Engineer: The target is the E3 ubiquitin-protein ligase ZNRF1 from Strongyloidea: MENSHNWGAEDMTCPICHKTVPSDEADVHLVMCLTRPKITYNDDVLTEDKGECSICLEEMLTGAVIARLPCLCIYHKQCIDDWFKRKNCCPEHPGDD

The starting antibody Fv is: VH: EVQLQQSGPELVKPGASVKISCKASGYNILESDMHWVKQSHGKSLEWVGYTFGATGETGYNQKFKSKATLTLDNSSRTAYMELRSLTSEDSAVYYCVREDEIGPISRIGYWGQGTTLTVSS VL: DIKMTQSPSSMYASLGERVTITCKASQGIYNRVSWFQQKPGKSPKTLIYRASNLMDGVPSRFSGSGSGQDYSLTISSLEYEDMGIYYCLQDMNGRWTFGAGTKLELK

Predicted starting complex, target first:
Amino acid sequence: MENSHNWGAEDMTCPICHKTVPSDEADVHLVMCLTRPKITYNDDVLTEDKGECSICLEEMLTGAVIARLPCLCIYHKQCIDDWFKRKNCCPEHPGDD
Amino acid sequence: EVQLQQSGPELVKPGASVKISCKASGYNILESDMHWVKQSHGKSLEWVGYTFGATGETGYNQKFKSKATLTLDNSSRTAYMELRSLTSEDSAVYYCVREDEIGPISRIGYWGQGTTLTVSS
Amino acid sequence: DIKMTQSPSSMYASLGERVTITCKASQGIYNRVSWFQQKPGKSPKTLIYRASNLMDGVPSRFSGSGSGQDYSLTISSLEYEDMGIYYCLQDMNGRWTFGAGTKLELK
Repeated sequence: MENSHNWGAEDMTCPICHKTVPSDEADVHLVMCLTRPKITYNDDVLTEDKGECSICLEEMLTGAVIARLPCLCIYHKQCIDDWFKRKNCCPEHPGDD
Repeated sequence: EVQLQQSGPELVKPGASVKISCKASGYNILESDMHWVKQSHGKSLEWVGYTFGATGETGYNQKFKSKATLTLDNSSRTAYMELRSLTSEDSAVYYCVREDEIGPISRIGYWGQGTTLTVSS
Repeated sequence: DIKMTQSPSSMYASLGERVTITCKASQGIYNRVSWFQQKPGKSPKTLIYRASNLMDGVPSRFSGSGSGQDYSLTISSLEYEDMGIYYCLQDMNGRWTFGAGTKLELK
């Protein structure tokens, strides 16, 4: 049963990649997660408005310095740089795309 | 619910060291940062630094870099702040503060009850 | 370090009055601001995180707004229990700085 480990709410959200893992597997997962290559992104400066940055909830307006992740999500560069100080995942696609 | 229980008040002499504890319950301490804040008489608040639970990494306000040492004991789910070479200027209430995370957004945060430090001769 | 200039330093207001407290950051902080209330002899209580989001259990008369460098905390209709000191905090780059506080007193 995939979710039998959830009895008693012993799951932990990985502080690096945001995957939910059983607490008794957390130490092993964390070691493996910290050794993964960091996600890289492309910088850009917007020439048109692109909607809301999901990290700060402000709109990404023309002239903003942004980052484009491999999964094609975009964020304010300052927001994603701050995120990547502790995380190694897309804020909207933890552990996936 | 997240709860932070700090060690009790301390009365110490100048030149001594003190170690204040902050025990966490209701979450895995590996999940986020634990921060420390000094509140002096007269209401001013100053950030001391943090310990990141997952790695033990610390960051300090430069003002406190020679004064404080921040550590974490994962087995006891307790964060520690050691203050050394104490003077009367270190007399304050010290708080531990935990961030909570909702998706990509951190909430600051949950505050411990405070630990009063009095340094007097 | 990012300086947070909070105003006013103190104010008097009547029950039912709309109260607004402001913080100005020395640079843009991308909504990375929180607002805290502290009553005498008590630990701080967070009211607002990320500029505009209420913490659980905080009455809806509290709201936060702003963008860029300029942020505000508003109490739409002041109640007696709202007396205390209010602070803003910015957390850009994982490094915190605080406003000097606003003491809110009943008129």

Where do they meet?

Analyst: Numbering each chain sequentially, the heavy chain covers a hydrophobic patch around target Met12, Pro15 and Leu34, and holds target Arg86. The light chain meets target Cys56, Glu58 and the helix bearing Gln78 and Asp82. All complexes here are models, so every outcome is predicted rather than measured.

Engineer: Does binding survive heavy E31L with light N93S intact?

Analyst: No, it is predicted to weaken. In the parent, heavy Glu31 rests against target Met12, and light Asn93 hydrogen-bonds to target Asp82 and Lys85. The mutant has no reliable pose, and neither mutation can be blamed alone.

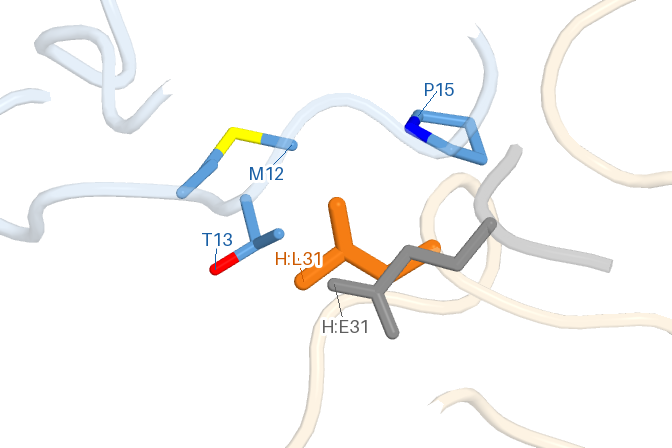
Heavy E31L, with the old side chain gray, the new one orange, and target Met12, Thr13 and Pro15 blue. Here and below, any dashes link polar atoms that lie close in one sampled model; the discussion ignores those that don't recur across predictions.

Engineer: Tell me whether heavy D33H binds better or worse than the parent.

Analyst: Worse, by prediction. Heavy Asp33 forms a salt bridge with target Arg86. Histidine's placement is uncertain, but removing the negative charge probably costs that pairing.

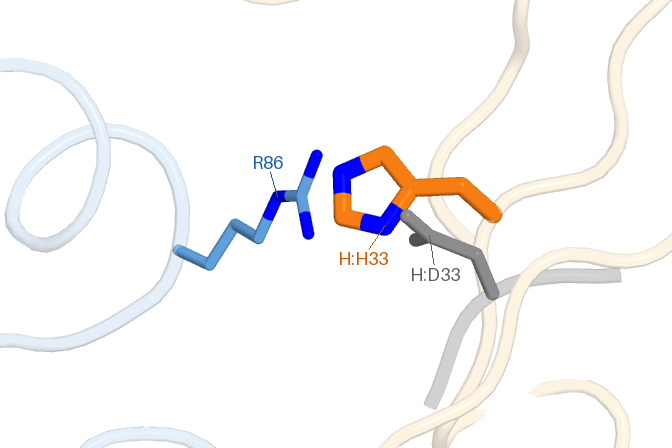
Heavy D33H with target Arg86.

Engineer: Should heavy D33N and Y50S, with light Y30W and R50K, go into affinity maturation?

Analyst: No, they seem to undermine predicted binding. Heavy Asp33 and Tyr50 both hold target Arg86, light Tyr30 lies against target Cys56, His76, Gln78 and Cys79, and light Arg50 bonds to target Ile55's backbone. Without a trustworthy mutant pose, any of these could be responsible.

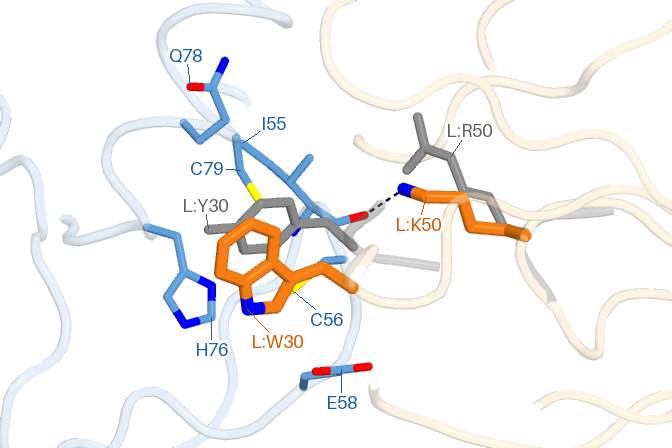
Light Y30W and R50K with target Ile55, Cys56, His76 and Gln78.

Engineer: Does binding withstand heavy I105L with light M92Y?

Analyst: No, modelled binding weakens. Heavy Ile105 contacts target Leu57, while light Met92 grazes target Gln78. Altered shape or bulk may fit poorly, but the new contacts are unresolved.

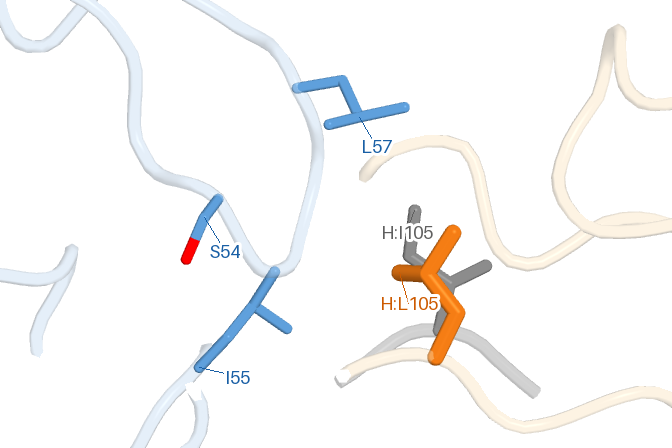
Heavy I105L with target Ser54, Ile55 and Leu57.

Engineer: Is heavy I105R with light G94L better or worse than the parent?

Analyst: Better in the prediction, so this becomes the parent. Heavy Arg105 keeps the contact with target Leu57. Light Gly94 only brushes target Asp82, whereas leucine lies against target Lys85 and Arg86, plausibly along their hydrocarbon stems. The pose shifts: heavy Glu99 pairs with target Arg86, and heavy-chain packing on target Met12 and Pro15 loosens. Neither mutation earns sole credit.

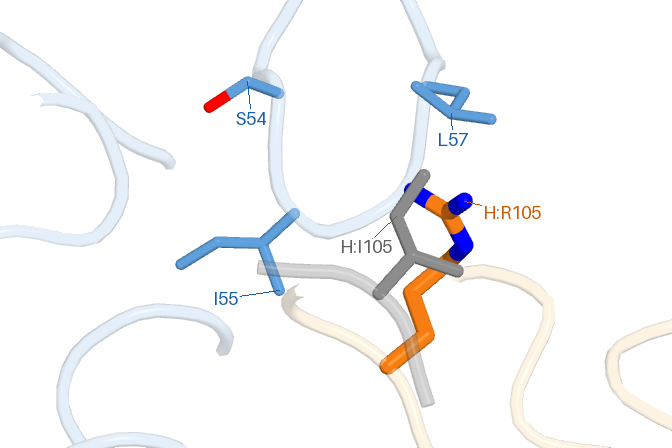
Heavy I105R with target Ser54, Ile55 and Leu57.

Engineer: Should light M92Q and L94G go forward?

Analyst: No, predicted binding falls sharply. Light Met92 now sits against target Gln78, and glycine removes the side chain covering target Lys85 and Arg86. Lost packing is a reasonable inference, though no dependable pose emerges.

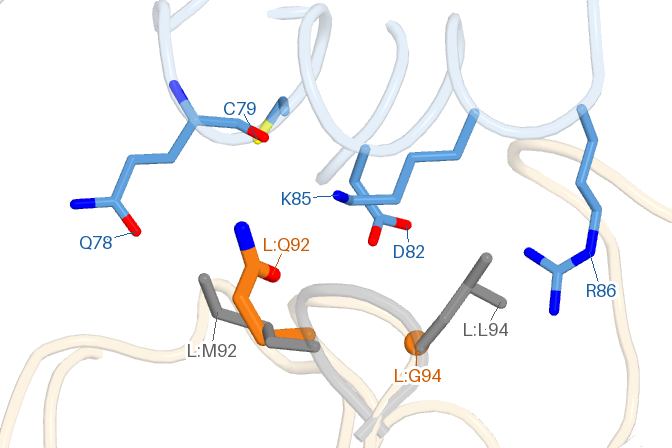
Light M92Q and L94G, overlaid on the parent's pose, with target Gln78, Lys85 and Arg86.

Engineer: Does binding survive light Y30F and D91K?

Analyst: It is expected to weaken. Phenylalanine removes light Tyr30's hydroxyl at the target His76 patch. Light Asp91 has no persistent target contact, so its charge reversal could act indirectly. The mutant's placement is too uncertain to say more.

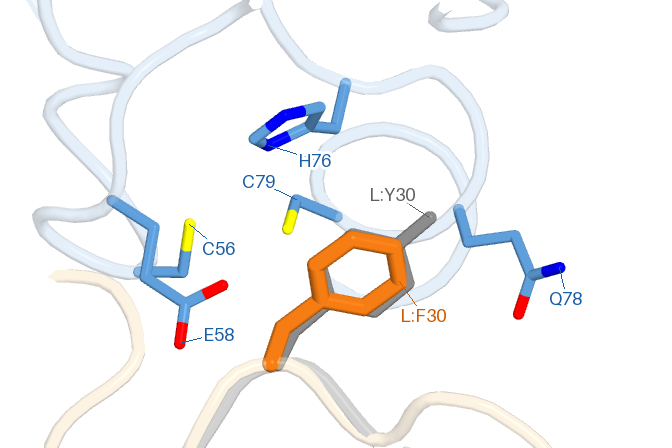
Light Y30F, overlaid on the parent's pose, with target Cys56, His76 and Gln78.

Engineer: Do light Y30S and R32G leave binding better or worse?

Analyst: Far worse, as computed, with no settled pose. They remove light Tyr30's ring and light Arg32's salt bridge to target Asp82. Those losses probably outweigh any relief of repulsion between light Arg32 and target Arg86.

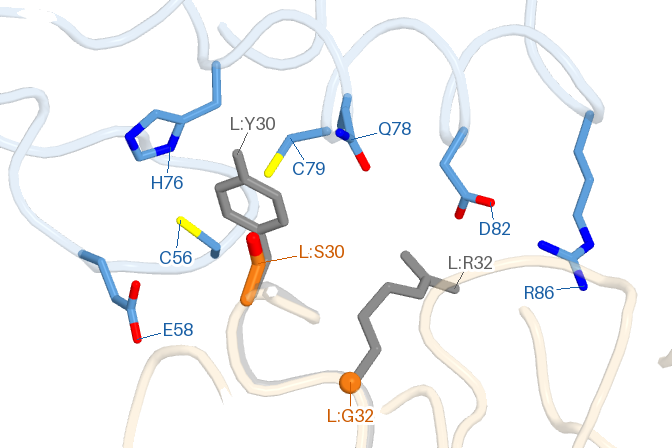
Light Y30S and R32G, overlaid on the parent's pose, with target His76, Asp82 and Arg86.

Engineer: Should heavy N28Y, L30I, E31Y and T55G enter maturation?

Analyst: No, they badly undermine predicted binding. Of these positions, only heavy Thr55 makes firm contact in the parent, with target Leu34. Glycine would forfeit that, and two tyrosines might crowd their loop, but no reliable pose confirms either idea.

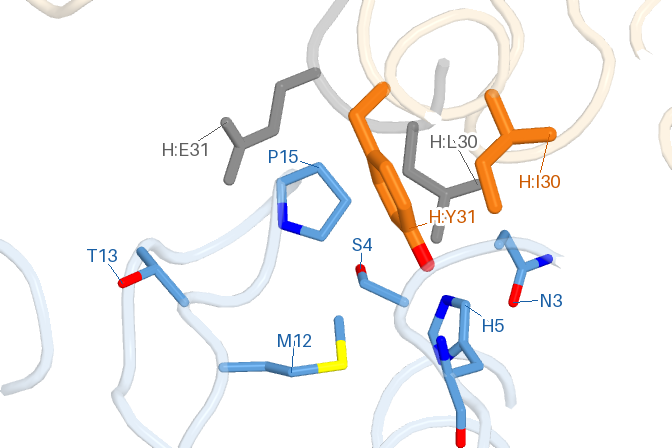
Heavy E31Y and L30I, overlaid on the parent's pose, with target Met12, Thr13 and Pro15.

Engineer: Does binding survive heavy E99Q intact?

Analyst: Yes, and it is predicted to improve, making this the parent. Heavy Gln99 gives up the salt bridge to target Arg86, but heavy Glu57 forms one instead and heavy Ile102 settles against that arginine. Heavy Phe52 also gains target Ile16. The rearrangement apparently more than repays the loss.

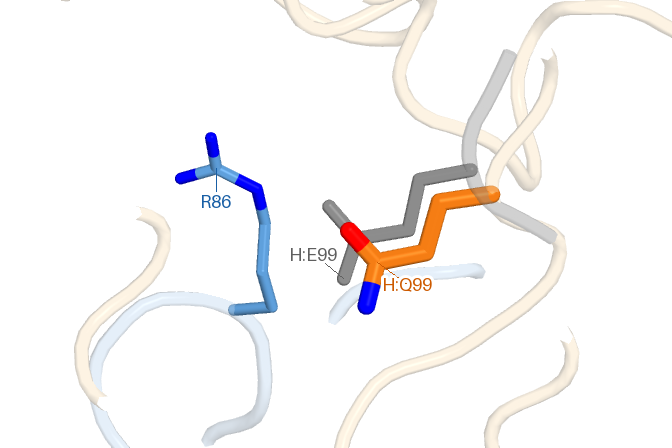
Heavy E99Q with target Arg86.

Engineer: Tell me whether heavy L30I and S106T, with light R50I and N53T, bind better or worse.

Analyst: Better in the model, and all four carry forward. Heavy Leu30 only skims target Pro15, whereas isoleucine packs against target Met12, as heavy Glu31 does again. Heavy Phe52 regains target Pro15, and heavy Tyr50 replaces Ile102 against target Arg86. Light Ile50 grazes target Ile55 to Leu57, and neither threonine makes steady contact. Fuller hydrophobic coverage may explain the gain, but no mutation is isolated.

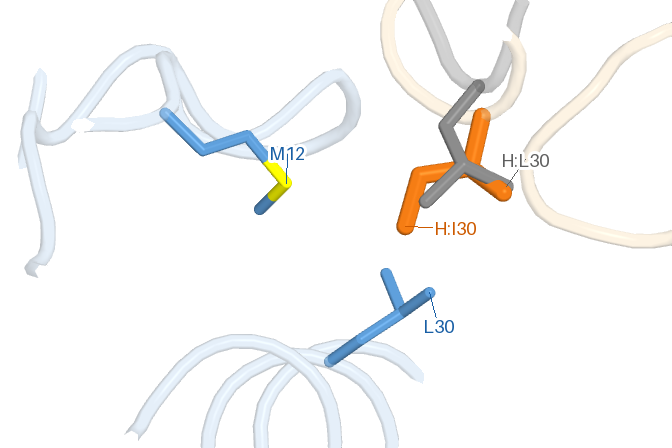
Heavy L30I with target Met12 and Leu30.

Engineer: Should heavy I30Q, Y50K and P104S, with light Y30S, go forward?

Analyst: No, predicted binding is much poorer, with no credible pose. All four parent residues provide packing: heavy Ile30 on target Met12, heavy Tyr50 on target Arg86, heavy Pro104 on target Ser54, Ile55 and Pro91, and light Tyr30 around target His76. Polar replacements probably sacrifice it, and lysine may repel the arginine.

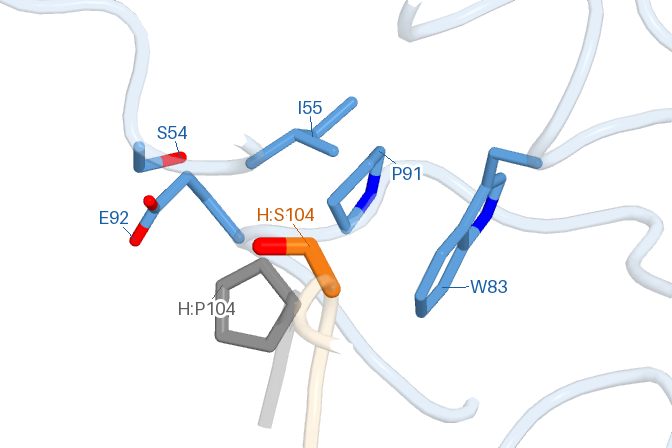
Heavy P104S, overlaid on the parent's pose, with target Ser54, Ile55 and Pro91.

Engineer: Does binding survive heavy E57Q?

Analyst: Yes, essentially intact by prediction, and the parent stays. Heavy Glu57 by now only brushes target Arg86, and glutamine brushes target Lys85. Target Arg86 gains a salt bridge from heavy Glu101 but loses heavy Tyr50's packing, perhaps an even exchange.

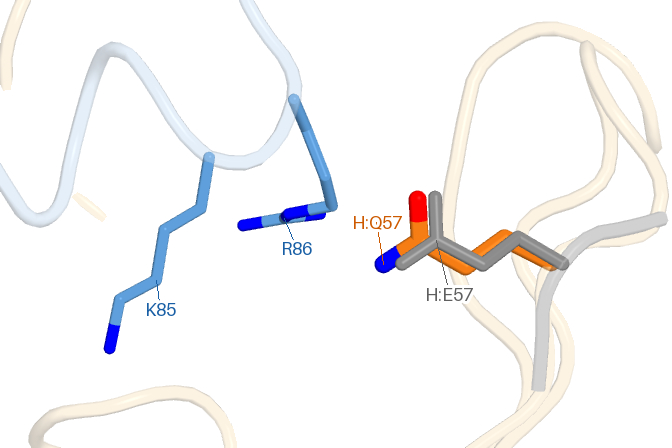
Heavy E57Q with target Lys85 and Arg86.

Engineer: Is light Y30L better or worse than the parent?

Analyst: Worse, as modelled. Leucine keeps target Cys56, His76 and Cys79 but misses Gln78. New packing by light Asn31 and Ile50 does not compensate, suggesting that tyrosine's longer, flat side chain suits this patch.

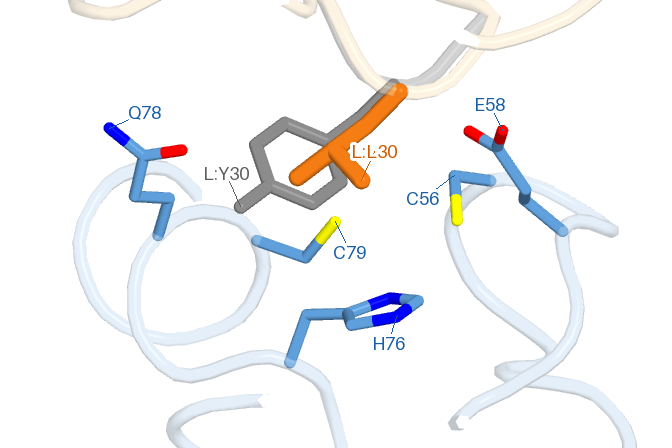
Light Y30L with target Cys56, His76, Gln78 and Cys79.

Engineer: Should heavy F52L and D100E enter maturation?

Analyst: Yes, they boost predicted binding and join the parent. Heavy Leu52 surrenders phenylalanine's packing on target Pro15, Ile16 and Arg86, and heavy position 100 makes no steady contact either way. Meanwhile heavy Asn28 gains target Met12, heavy Ala54 gains target Ile16, and heavy Glu101 trades target His18 for a salt bridge with Arg86, which loses heavy Tyr50's packing. The benefit may be indirect, as these mixed changes do not clearly explain it.

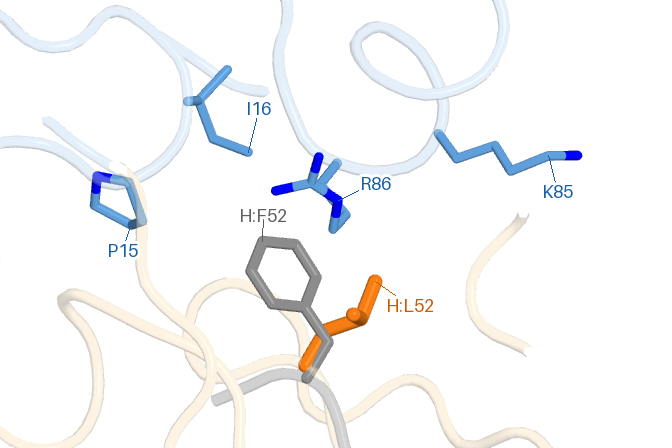
Heavy F52L with target Pro15, Ile16, Lys85 and Arg86.

Engineer: Does binding survive heavy E31D and T55Y intact?

Analyst: No, it is predicted to weaken. Heavy Tyr55 keeps target Leu34 and adds Ile16. However, the shorter heavy Asp31 loses target Met12 and the hydrogen bond to target Thr13's backbone, and heavy Asn28 and Ile30 also leave that methionine. Uncovering it is the likely cost.

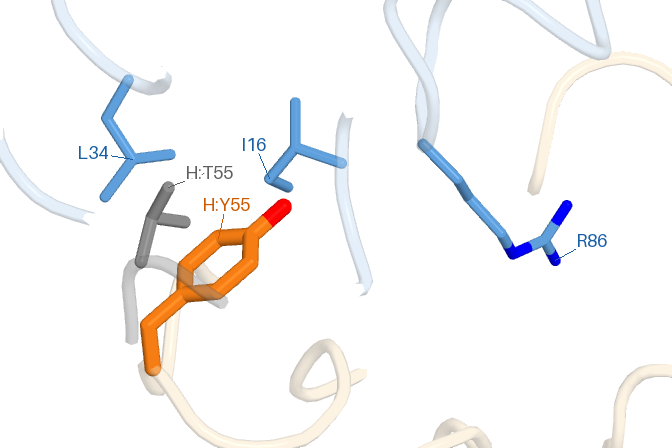
Heavy T55Y with target Ile16, Leu34 and Arg86.

Engineer: Which design is best overall?

Analyst: The one carrying heavy L30I, F52L, E99Q, D100E, I105R and S106T, with light R50I, N53T and G94L. It is predicted to bind far better than the start, with a confidently modelled interface: VH: EVQLQQSGPELVKPGASVKISCKASGYNIIESDMHWVKQSHGKSLEWVGYTLGATGETGYNQKFKSKATLTLDNSSRTAYMELRSLTSEDSAVYYCVRQEEIGPRTRIGYWGQGTTLTVSS VL: DIKMTQSPSSMYASLGERVTITCKASQGIYNRVSWFQQKPGKSPKTLIYIASTLMDGVPSRFSGSGSGQDYSLTISSLEYEDMGIYYCLQDMNLRWTFGAGTKLELK

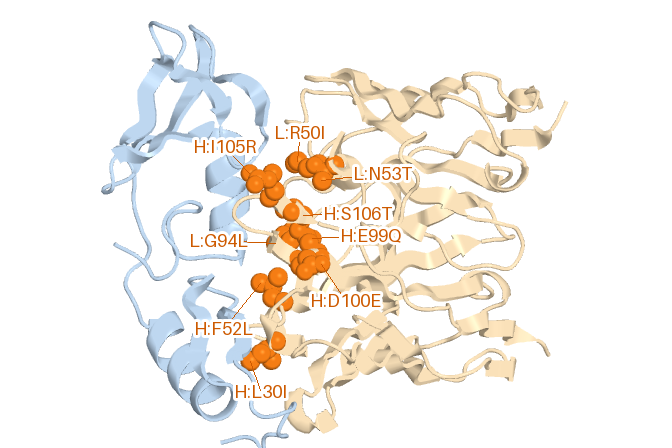
The final complex, with the target pale blue, the binder pale orange and side chains that differ from the start as orange spheres.

Engineer: What does this target want from a binder?

Analyst: On the light chain, the predictions favor tyrosine at 30 against target His76 and Gln78, arginine at 32 for target Asp82, and hydrophobic side chains at 92 and 94 along that helix. On the heavy chain, they favor Asn28, Ile30 and Glu31 around target Met12, Thr55 on target Leu34, Pro104 and Arg105 along target Ser54 to Leu57, and an acid at 101 for target Arg86 and Lys87.

They argue against replacing heavy Asp33, shrinking light Tyr30, or swapping packing residues for glycine or serine. Only the first two warnings rest on single mutations, so the rest of this advice is less certain.